Stepwise replacements in a minibinder against a Methylacidiphilum caldifontis protein

The target was the gamma-butyrobetaine hydroxylase-like N-terminal domain-containing protein of Methylacidiphilum caldifontis.

Target sequence: MIFPRHVDIVGHYLAIQWNDQSESLILLEKLRKNCPCALCQGESTILTQKKAPSLSYSPQSMELKETRIVGSYGLQCFWADGHQTGIYPFSLLYELGKENS

Starting binder sequence: SIEEEFERALDEGSPESMREAIRLLREMVRELPGIPEEIDMLLRVVEALEDEVDSPKAPRIMRILFRMVRRLRRRAAQSS

Structure prediction before any mutation:
Amino acid sequence: MIFPRHVDIVGHYLAIQWNDQSESLILLEKLRKNCPCALCQGESTILTQKKAPSLSYSPQSMELKETRIVGSYGLQCFWADGHQTGIYPFSLLYELGKENS
Amino acid sequence: SIEEEFERALDEGSPESMREAIRLLREMVRELPGIPEEIDMLLRVVEALEDEVDSPKAPRIMRILFRMVRRLRRRAAQSS
């Protein structure tokens, strides 16, 4: 079972130390674009059944203010644009971090 | 060794030694063999730490980066 021991925001990255003693750096832009919440996923799925047109992102939508561990399974991310509906399963974060190593 | 100097500087914890630790870490990252994108990522985090050297989280983040650098150096040595 993978879970984070430490989660830190540094520059434009989310830094995670995992319980298996591995580490991840995830670009905040990548994190935001992979938000699993229904609003982010539903717009591309519900409205058109097609690849969504680009979501309108601002610099504030890529600025992470805070994170919160939810239960034993996920990390909620609070963005500067007010978006906070994304709860990232730890397995998703682990996979996102692997794509850079 | 540069790794031993880094650990000594990080353990000392004074403002001067923390700046030295960051300098050593940057040098280690610049000398890494590996994927340019991964090295660039590490350098960008080092740069962000330079702006936050007095932050309570800086020692933890530096240790995370150091462990990543050591892992990459060991991987490169085994692959050559």

All structures and changes in binding were predicted, not measured.

The first step replaced A with F at position 48, L with F at 49 and R with L at 60. Predicted affinity turned out far lower than for the starting baseline, with no reliable placement of the binder. Binder A48 and L49, in helix 3, had rested against V10 on a target strand, while R60, in helix 4, had touched target H6 and formed a salt bridge with D8. Crowding by the rings and loss of the charge pair were both plausible causes.

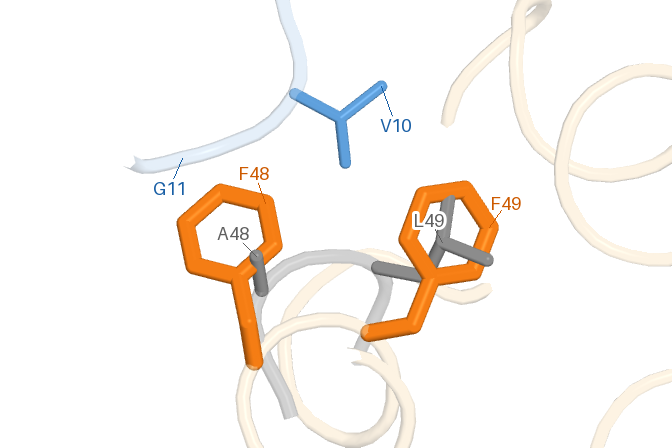
A to F at position 48 and L to F at 49 near target V10 and G11, with old side chains gray, new ones orange and target residues blue. The close-ups each come from a single predicted structure, whose polar contacts are dashed; some don't hold up in repeat predictions, and the text doesn't count them.

With A to M at position 48, L to W at 49 and M to H at 68 introduced, binding was predicted to weaken. Binder M48 lay against target G11 instead of V10, W49 only grazed V10, and H68 kept target L25 but lost E23. Binder M41 and V45 also lost L25, and M41 lost target Y13. New contacts from binder K57 to target D8 and from I64 to A15 apparently did not offset the thinner hydrophobic packing.

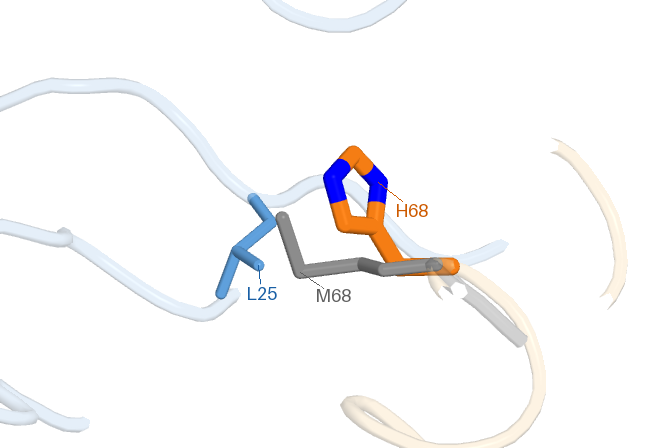
M to H at position 68 near target L25, with the old binder overlaid on the new pose.

The model estimated that V to Y at position 45, E to L at 52 and R to Y at 60 greatly diminished binding. The binder adopted a different pose. Its Y60 lay across the target strands, hydrogen bonding to D8 and the A15 backbone, but could form no salt bridge. Binder Y45 kept target V10 and bonded to the G11 backbone, yet lost Y13 and L25, while position 52 lost its faint touch on G11. New contacts alone did not make a better interface.

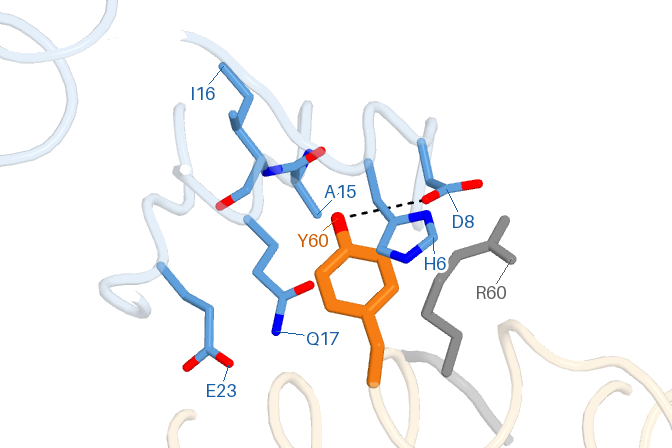
R to Y at position 60 with target H6, D8, A15, I16, Q17 and E23.

Swapped into the baseline, I to L at position 61 impaired predicted binding. Both side chains met target D8 and V10, so the contacts did not explain the loss. Isoleucine branches closer to the backbone than leucine, a shape that may have fitted better here.

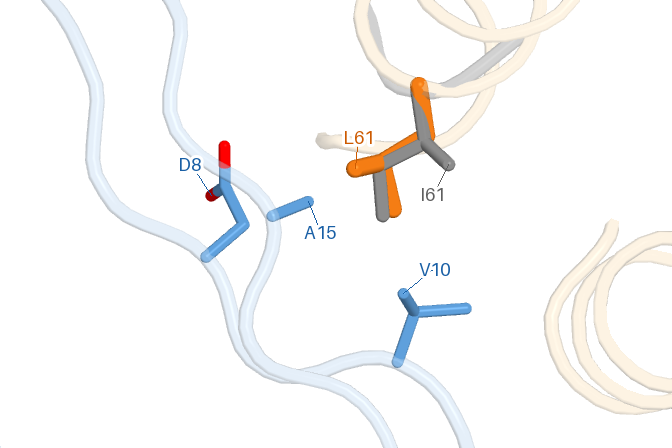
I to L at position 61 with target D8, V10 and A15.

The expectation for E to Q at position 31, A to L at 76 and S to N at 79 was roughly unchanged binding. None of these positions, in binder helices 2 and 4, had a lasting contact with the target before or after. The starting design remained the baseline.

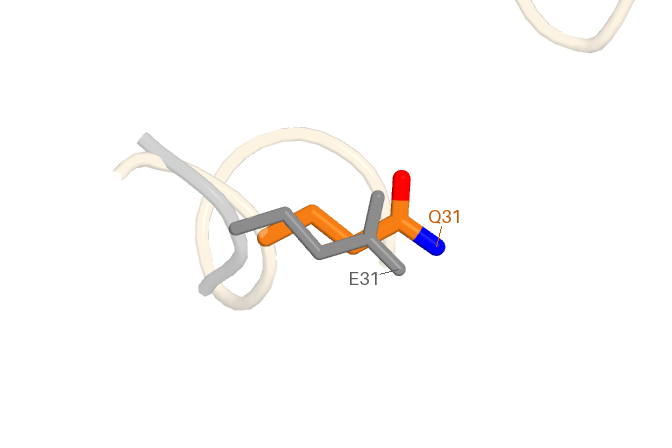
E to Q at position 31, with no target residue near enough to draw.

Modelled affinity following E to D at position 38, L to Q at 42 and R to Q at 71 came out far lower, and the complex was uncertain. Binder E38 had only brushed the target's C-terminus, and L42 its L25. Binder R71, however, had formed a salt bridge with target E23, which neutral glutamine could not reproduce. That was a possible cause, though untested alone.

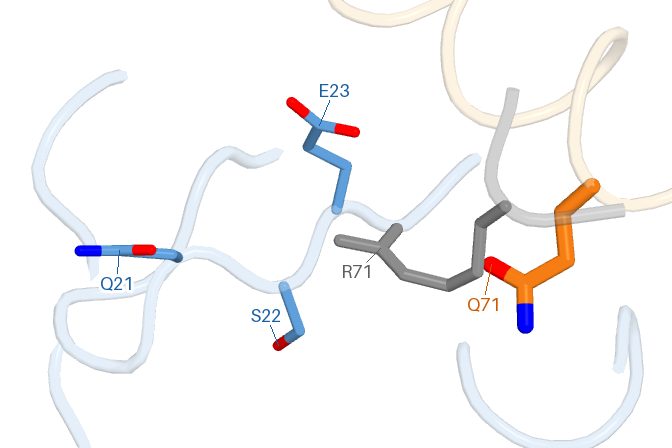
R to Q at position 71 near target Q21, S22 and E23.

When E to S at position 38 was introduced alone, binding was predicted to stay about the same. The serine traded faint contacts with target N100 and S101 for a hydrogen bond to the N100 backbone. This peripheral bond seemed worth little, and the baseline was kept.

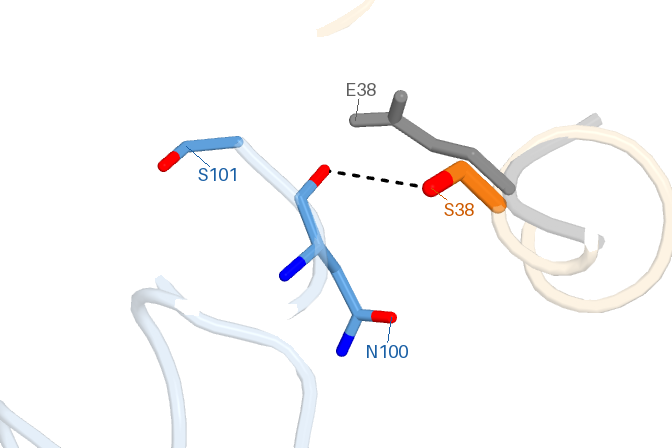
E to S at position 38 with target N100 and S101.

By the model's estimate, R to L at position 44, V to Y at 45 and L to K at 49 sharply reduced binding. No dependable pose emerged. Binder R44 had only skimmed target Y13, but V45 had nestled among target V10, Y13 and L25, with L49 also against V10. A large ring and a charged amine probably suited this hydrophobic patch poorly.

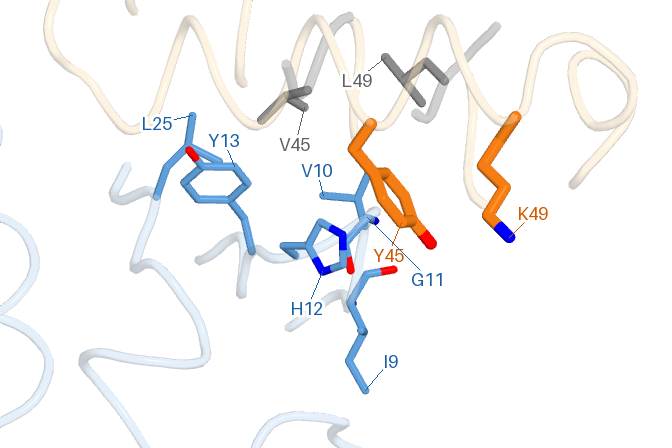
V to Y at position 45 and L to K at 49, overlaid on the earlier pose, with target I9, V10, G11, H12, Y13 and L25.

Placed in the baseline, L to F at position 49, E to Q at 52 and K to L at 57 severely impaired predicted binding, leaving the pose unresolved. Binder E52 had made little contact, but K57 had hydrogen bonded to the backbone of target I9, which a leucine side chain cannot do. The ring at 49 may also have fitted badly against target V10.

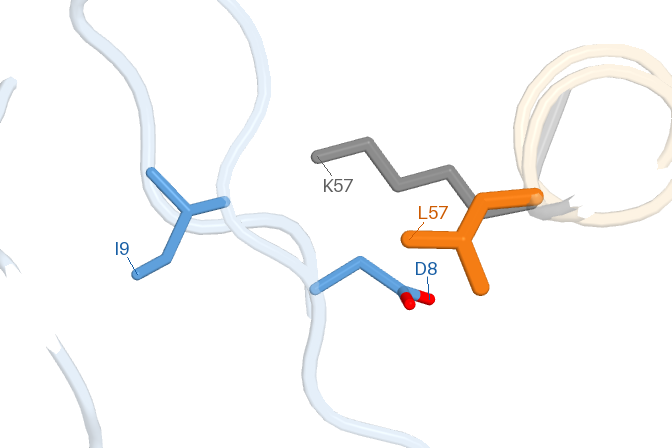
K to L at position 57, overlaid on the earlier pose, near target D8 and I9.

The forecast for M to F at position 41, R to V at 44 and R to K at 67 was much weaker binding, with no trustworthy complex. Flexible binder M41 had lain against target Y13, L25 and N100. Binder R67 had both paired with target E23 and bonded to the Q21 backbone. Lysine kept the charge but perhaps could not serve both partners, although the other replacements might equally have been responsible.

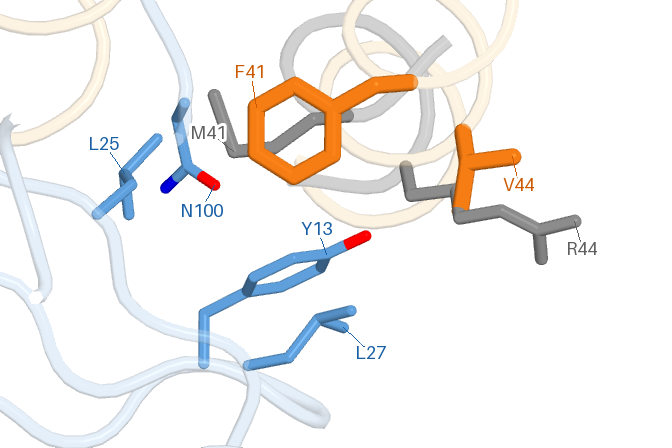
M to F at position 41 and R to V at 44 near target Y13, L25, L27 and N100.

Computed affinity after M to I at position 41, R to L at 60 and R to N at 67 turned out lower. Binder I41 reached only target Y13, and L60 kept target H6 without the bridge to D8. Binder N67 hydrogen bonded to target E23 but lost the charge pair and the Q21 bond, and L49 slipped off target V10. The shorter side chains seemed to preserve only part of each role.

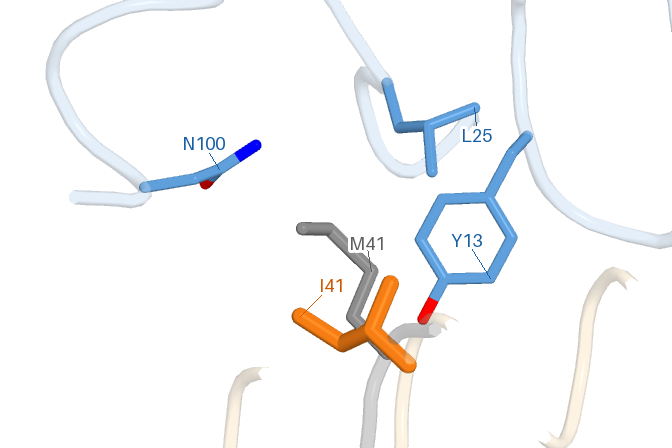
M to I at position 41 with target Y13, L25 and N100.

With L to W at position 49, I to V at 61 and R to Q at 67, binding was expected to weaken greatly, and the binder could not be placed reliably. Two side chains that had met target V10 changed size, and the charge facing target E23 from position 67 disappeared. Their separate effects could not be told apart.

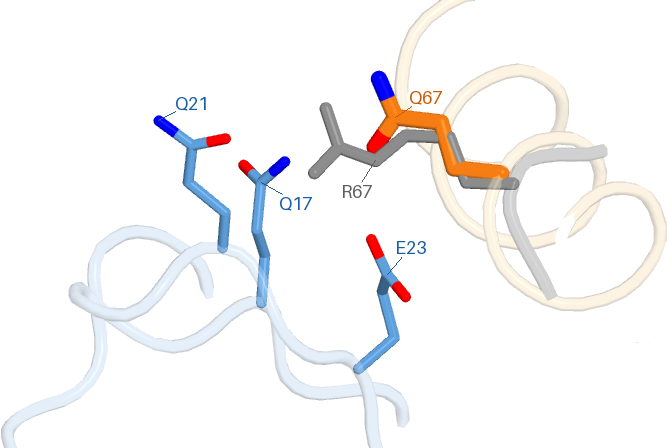
R to Q at position 67, overlaid on the earlier pose, near target Q17, Q21 and E23.

The model indicated that L to K at position 49, M to Y at 68 and R to G at 71 strongly diminished binding. The pose shifted. Binder K49 hardly reached target V10, Y68 exchanged target E23 for N100, and G71 offered nothing to E23. Binder M41 and V45 left target L25, and M41 moved from target Y13 to H12. A new bridge from binder K57 to target D8 apparently could not make up for these losses.

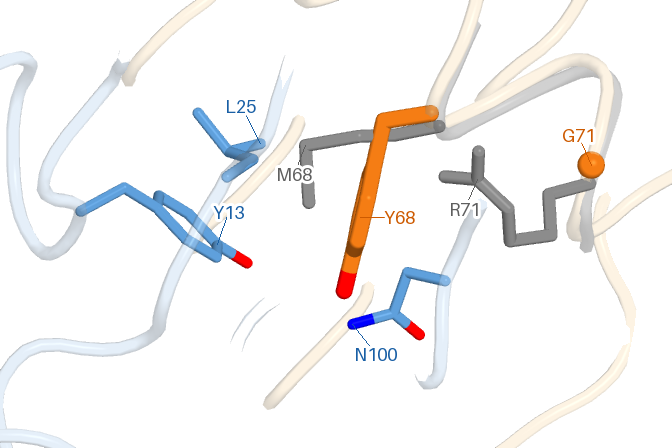
M to Y at position 68 and R to G at 71 near target Y13, L25 and N100, with the old binder overlaid on the new pose.

Substituted into the baseline, E to N at position 38, M to F at 41 and A to T at 48 cut predicted binding heavily, and no credible pose was found. Position 38 had already tolerated serine, so suspicion fell more on the rigid ring near target Y13 and L25, or the larger, polar threonine beside target V10.

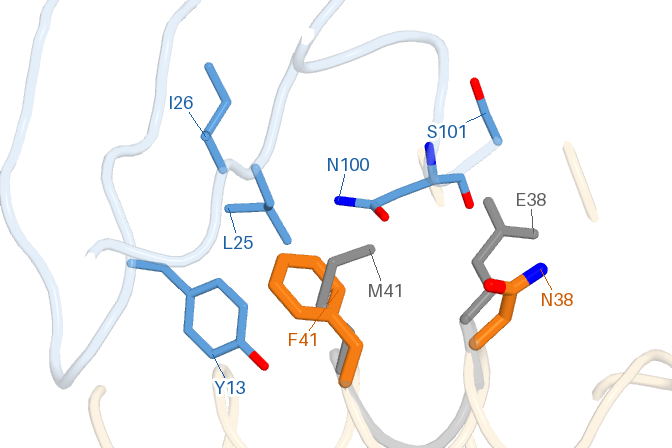
M to F at position 41 and E to N at 38, overlaid on the earlier pose, with target Y13, L25, I26, N100 and S101.

The prediction was that E to S at position 38, R to E at 44 and I to V at 61 strengthened binding. Where binder R44 had skimmed target Y13, E44 lay against it and formed a hydrogen bond, as suits a carboxylate beside a tyrosine hydroxyl. Binder V61 retained target D8 and V10 and, unlike leucine, kept isoleucine's branching near the backbone. Binder S38 just brushed target N100 and had been neutral alone, so the gain probably came from 44, 61 or the combination. All three were carried into the new baseline.

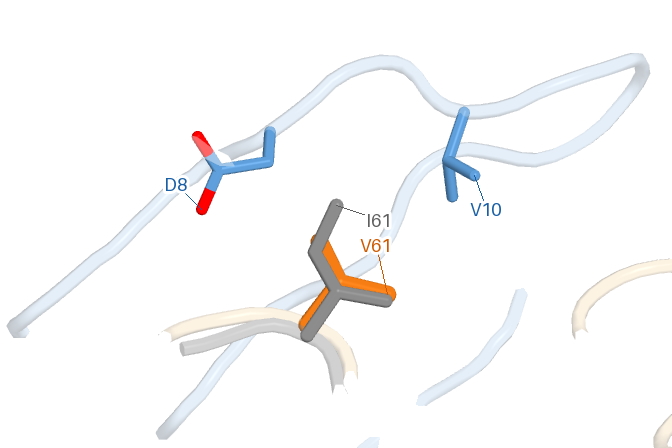
I to V at position 61 with target D8 and V10.

Predicted affinity following V to E at position 45, R to Y at 60 and R to E at 71 fell far below this baseline, with no settled pose. The replacements put a charge at the target's hydrophobic patch, removed the salt bridge to target D8, and turned the partner of target E23 into a like charge. Any of these could have been costly.

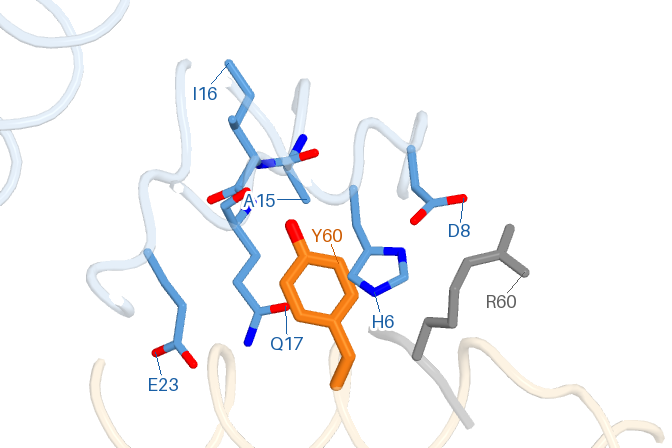
R to Y at position 60 near target H6, D8, A15, I16, Q17 and E23.

Once M to F at position 41, E to K at 52 and M to Y at 68 were introduced, binding was predicted to weaken. Both rings kept the methionines' contacts, and binder Y68 added a hydrogen bond to target N100, while K52 lost touch with target G11. Elsewhere, binder V45 lost target L25 and K57 lost its bond to target I9, suggesting that the rings disturbed the neighboring fit.

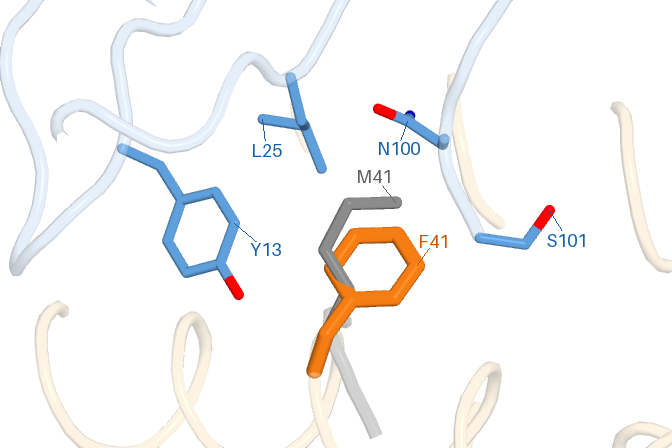
M to F at position 41 with target Y13, L25, N100 and S101.

The model estimated that I to L at position 64 boosted binding. Binder I64, in helix 4, had touched target A15, Q17 and E23. Leucine gave up Q17 but added I16 and L25, so branching farther from the backbone apparently let it reach more of the hydrophobic strand surface. This replacement joined the baseline.

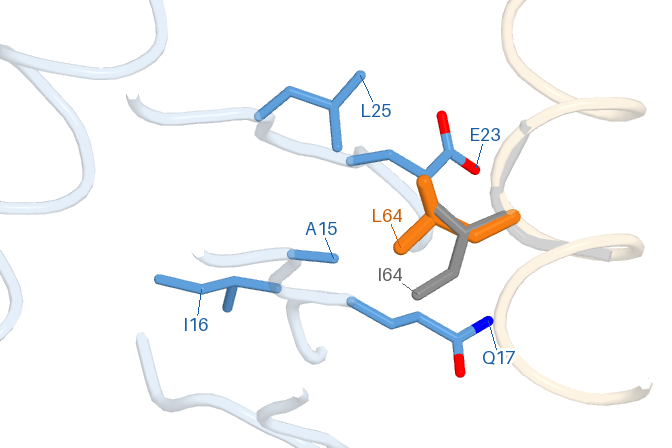
I to L at position 64 with target A15, I16, Q17, E23 and L25.

Swapped into that baseline, K to D at position 57 drastically impaired predicted binding, and the pose became uncertain. Binder K57 had lain along target D8 while hydrogen bonding to the I9 backbone. Aspartate, like the earlier leucine, lacked the donor group, and it probably also repelled D8.

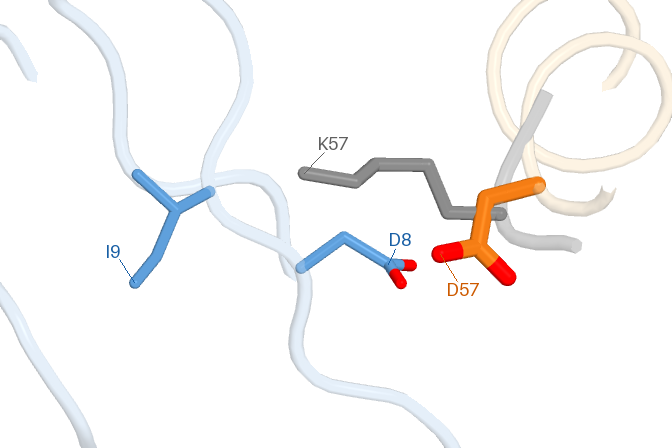
K to D at position 57 near target D8 and I9.

The best design carried E to S at position 38, R to E at 44, I to V at 61 and I to L at 64. It was predicted to bind far better than the start, with a confidently modelled interface.

Final binder sequence: SIEEEFERALDEGSPESMREAIRLLREMVRELPGIPESIDMLLEVVEALEDEVDSPKAPRVMRLLFRMVRRLRRRAAQSS

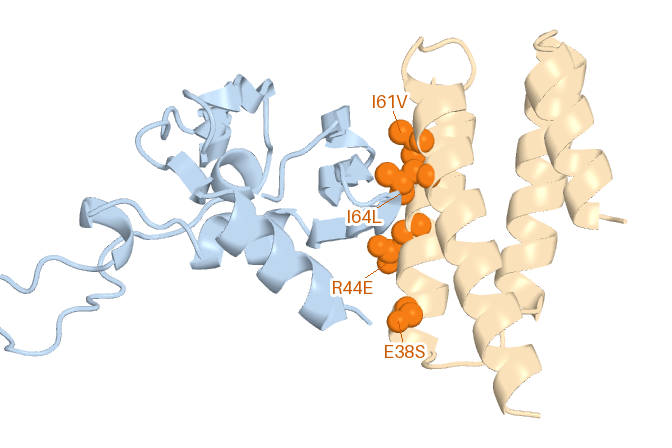
The whole final complex, with the target pale blue, the binder pale orange and side chains differing from the start as orange spheres.

The predictions favored modestly sized nonpolar side chains from binder helices 3 and 4 over target V10, Y13, A15 and L25. These were methionine at binder positions 41 and 68, valine at 45, alanine at 48, leucine at 49 and 64, and valine or isoleucine rather than leucine at 61. Around them, the favored binder residues were K57 for the target I9 backbone, R60 for target D8, R67 and R71 for target E23, and probably E44 for target Y13. Binder positions 31, 38, 76 and 79 tolerated change.

The predictions disfavored aspartate at binder position 57, loss of the interface arginines, and rings or charges in the hydrophobic center. The evidence was firmest at 57, 61 and 64, where single replacements changed the outcome, because most other positions changed only in combination.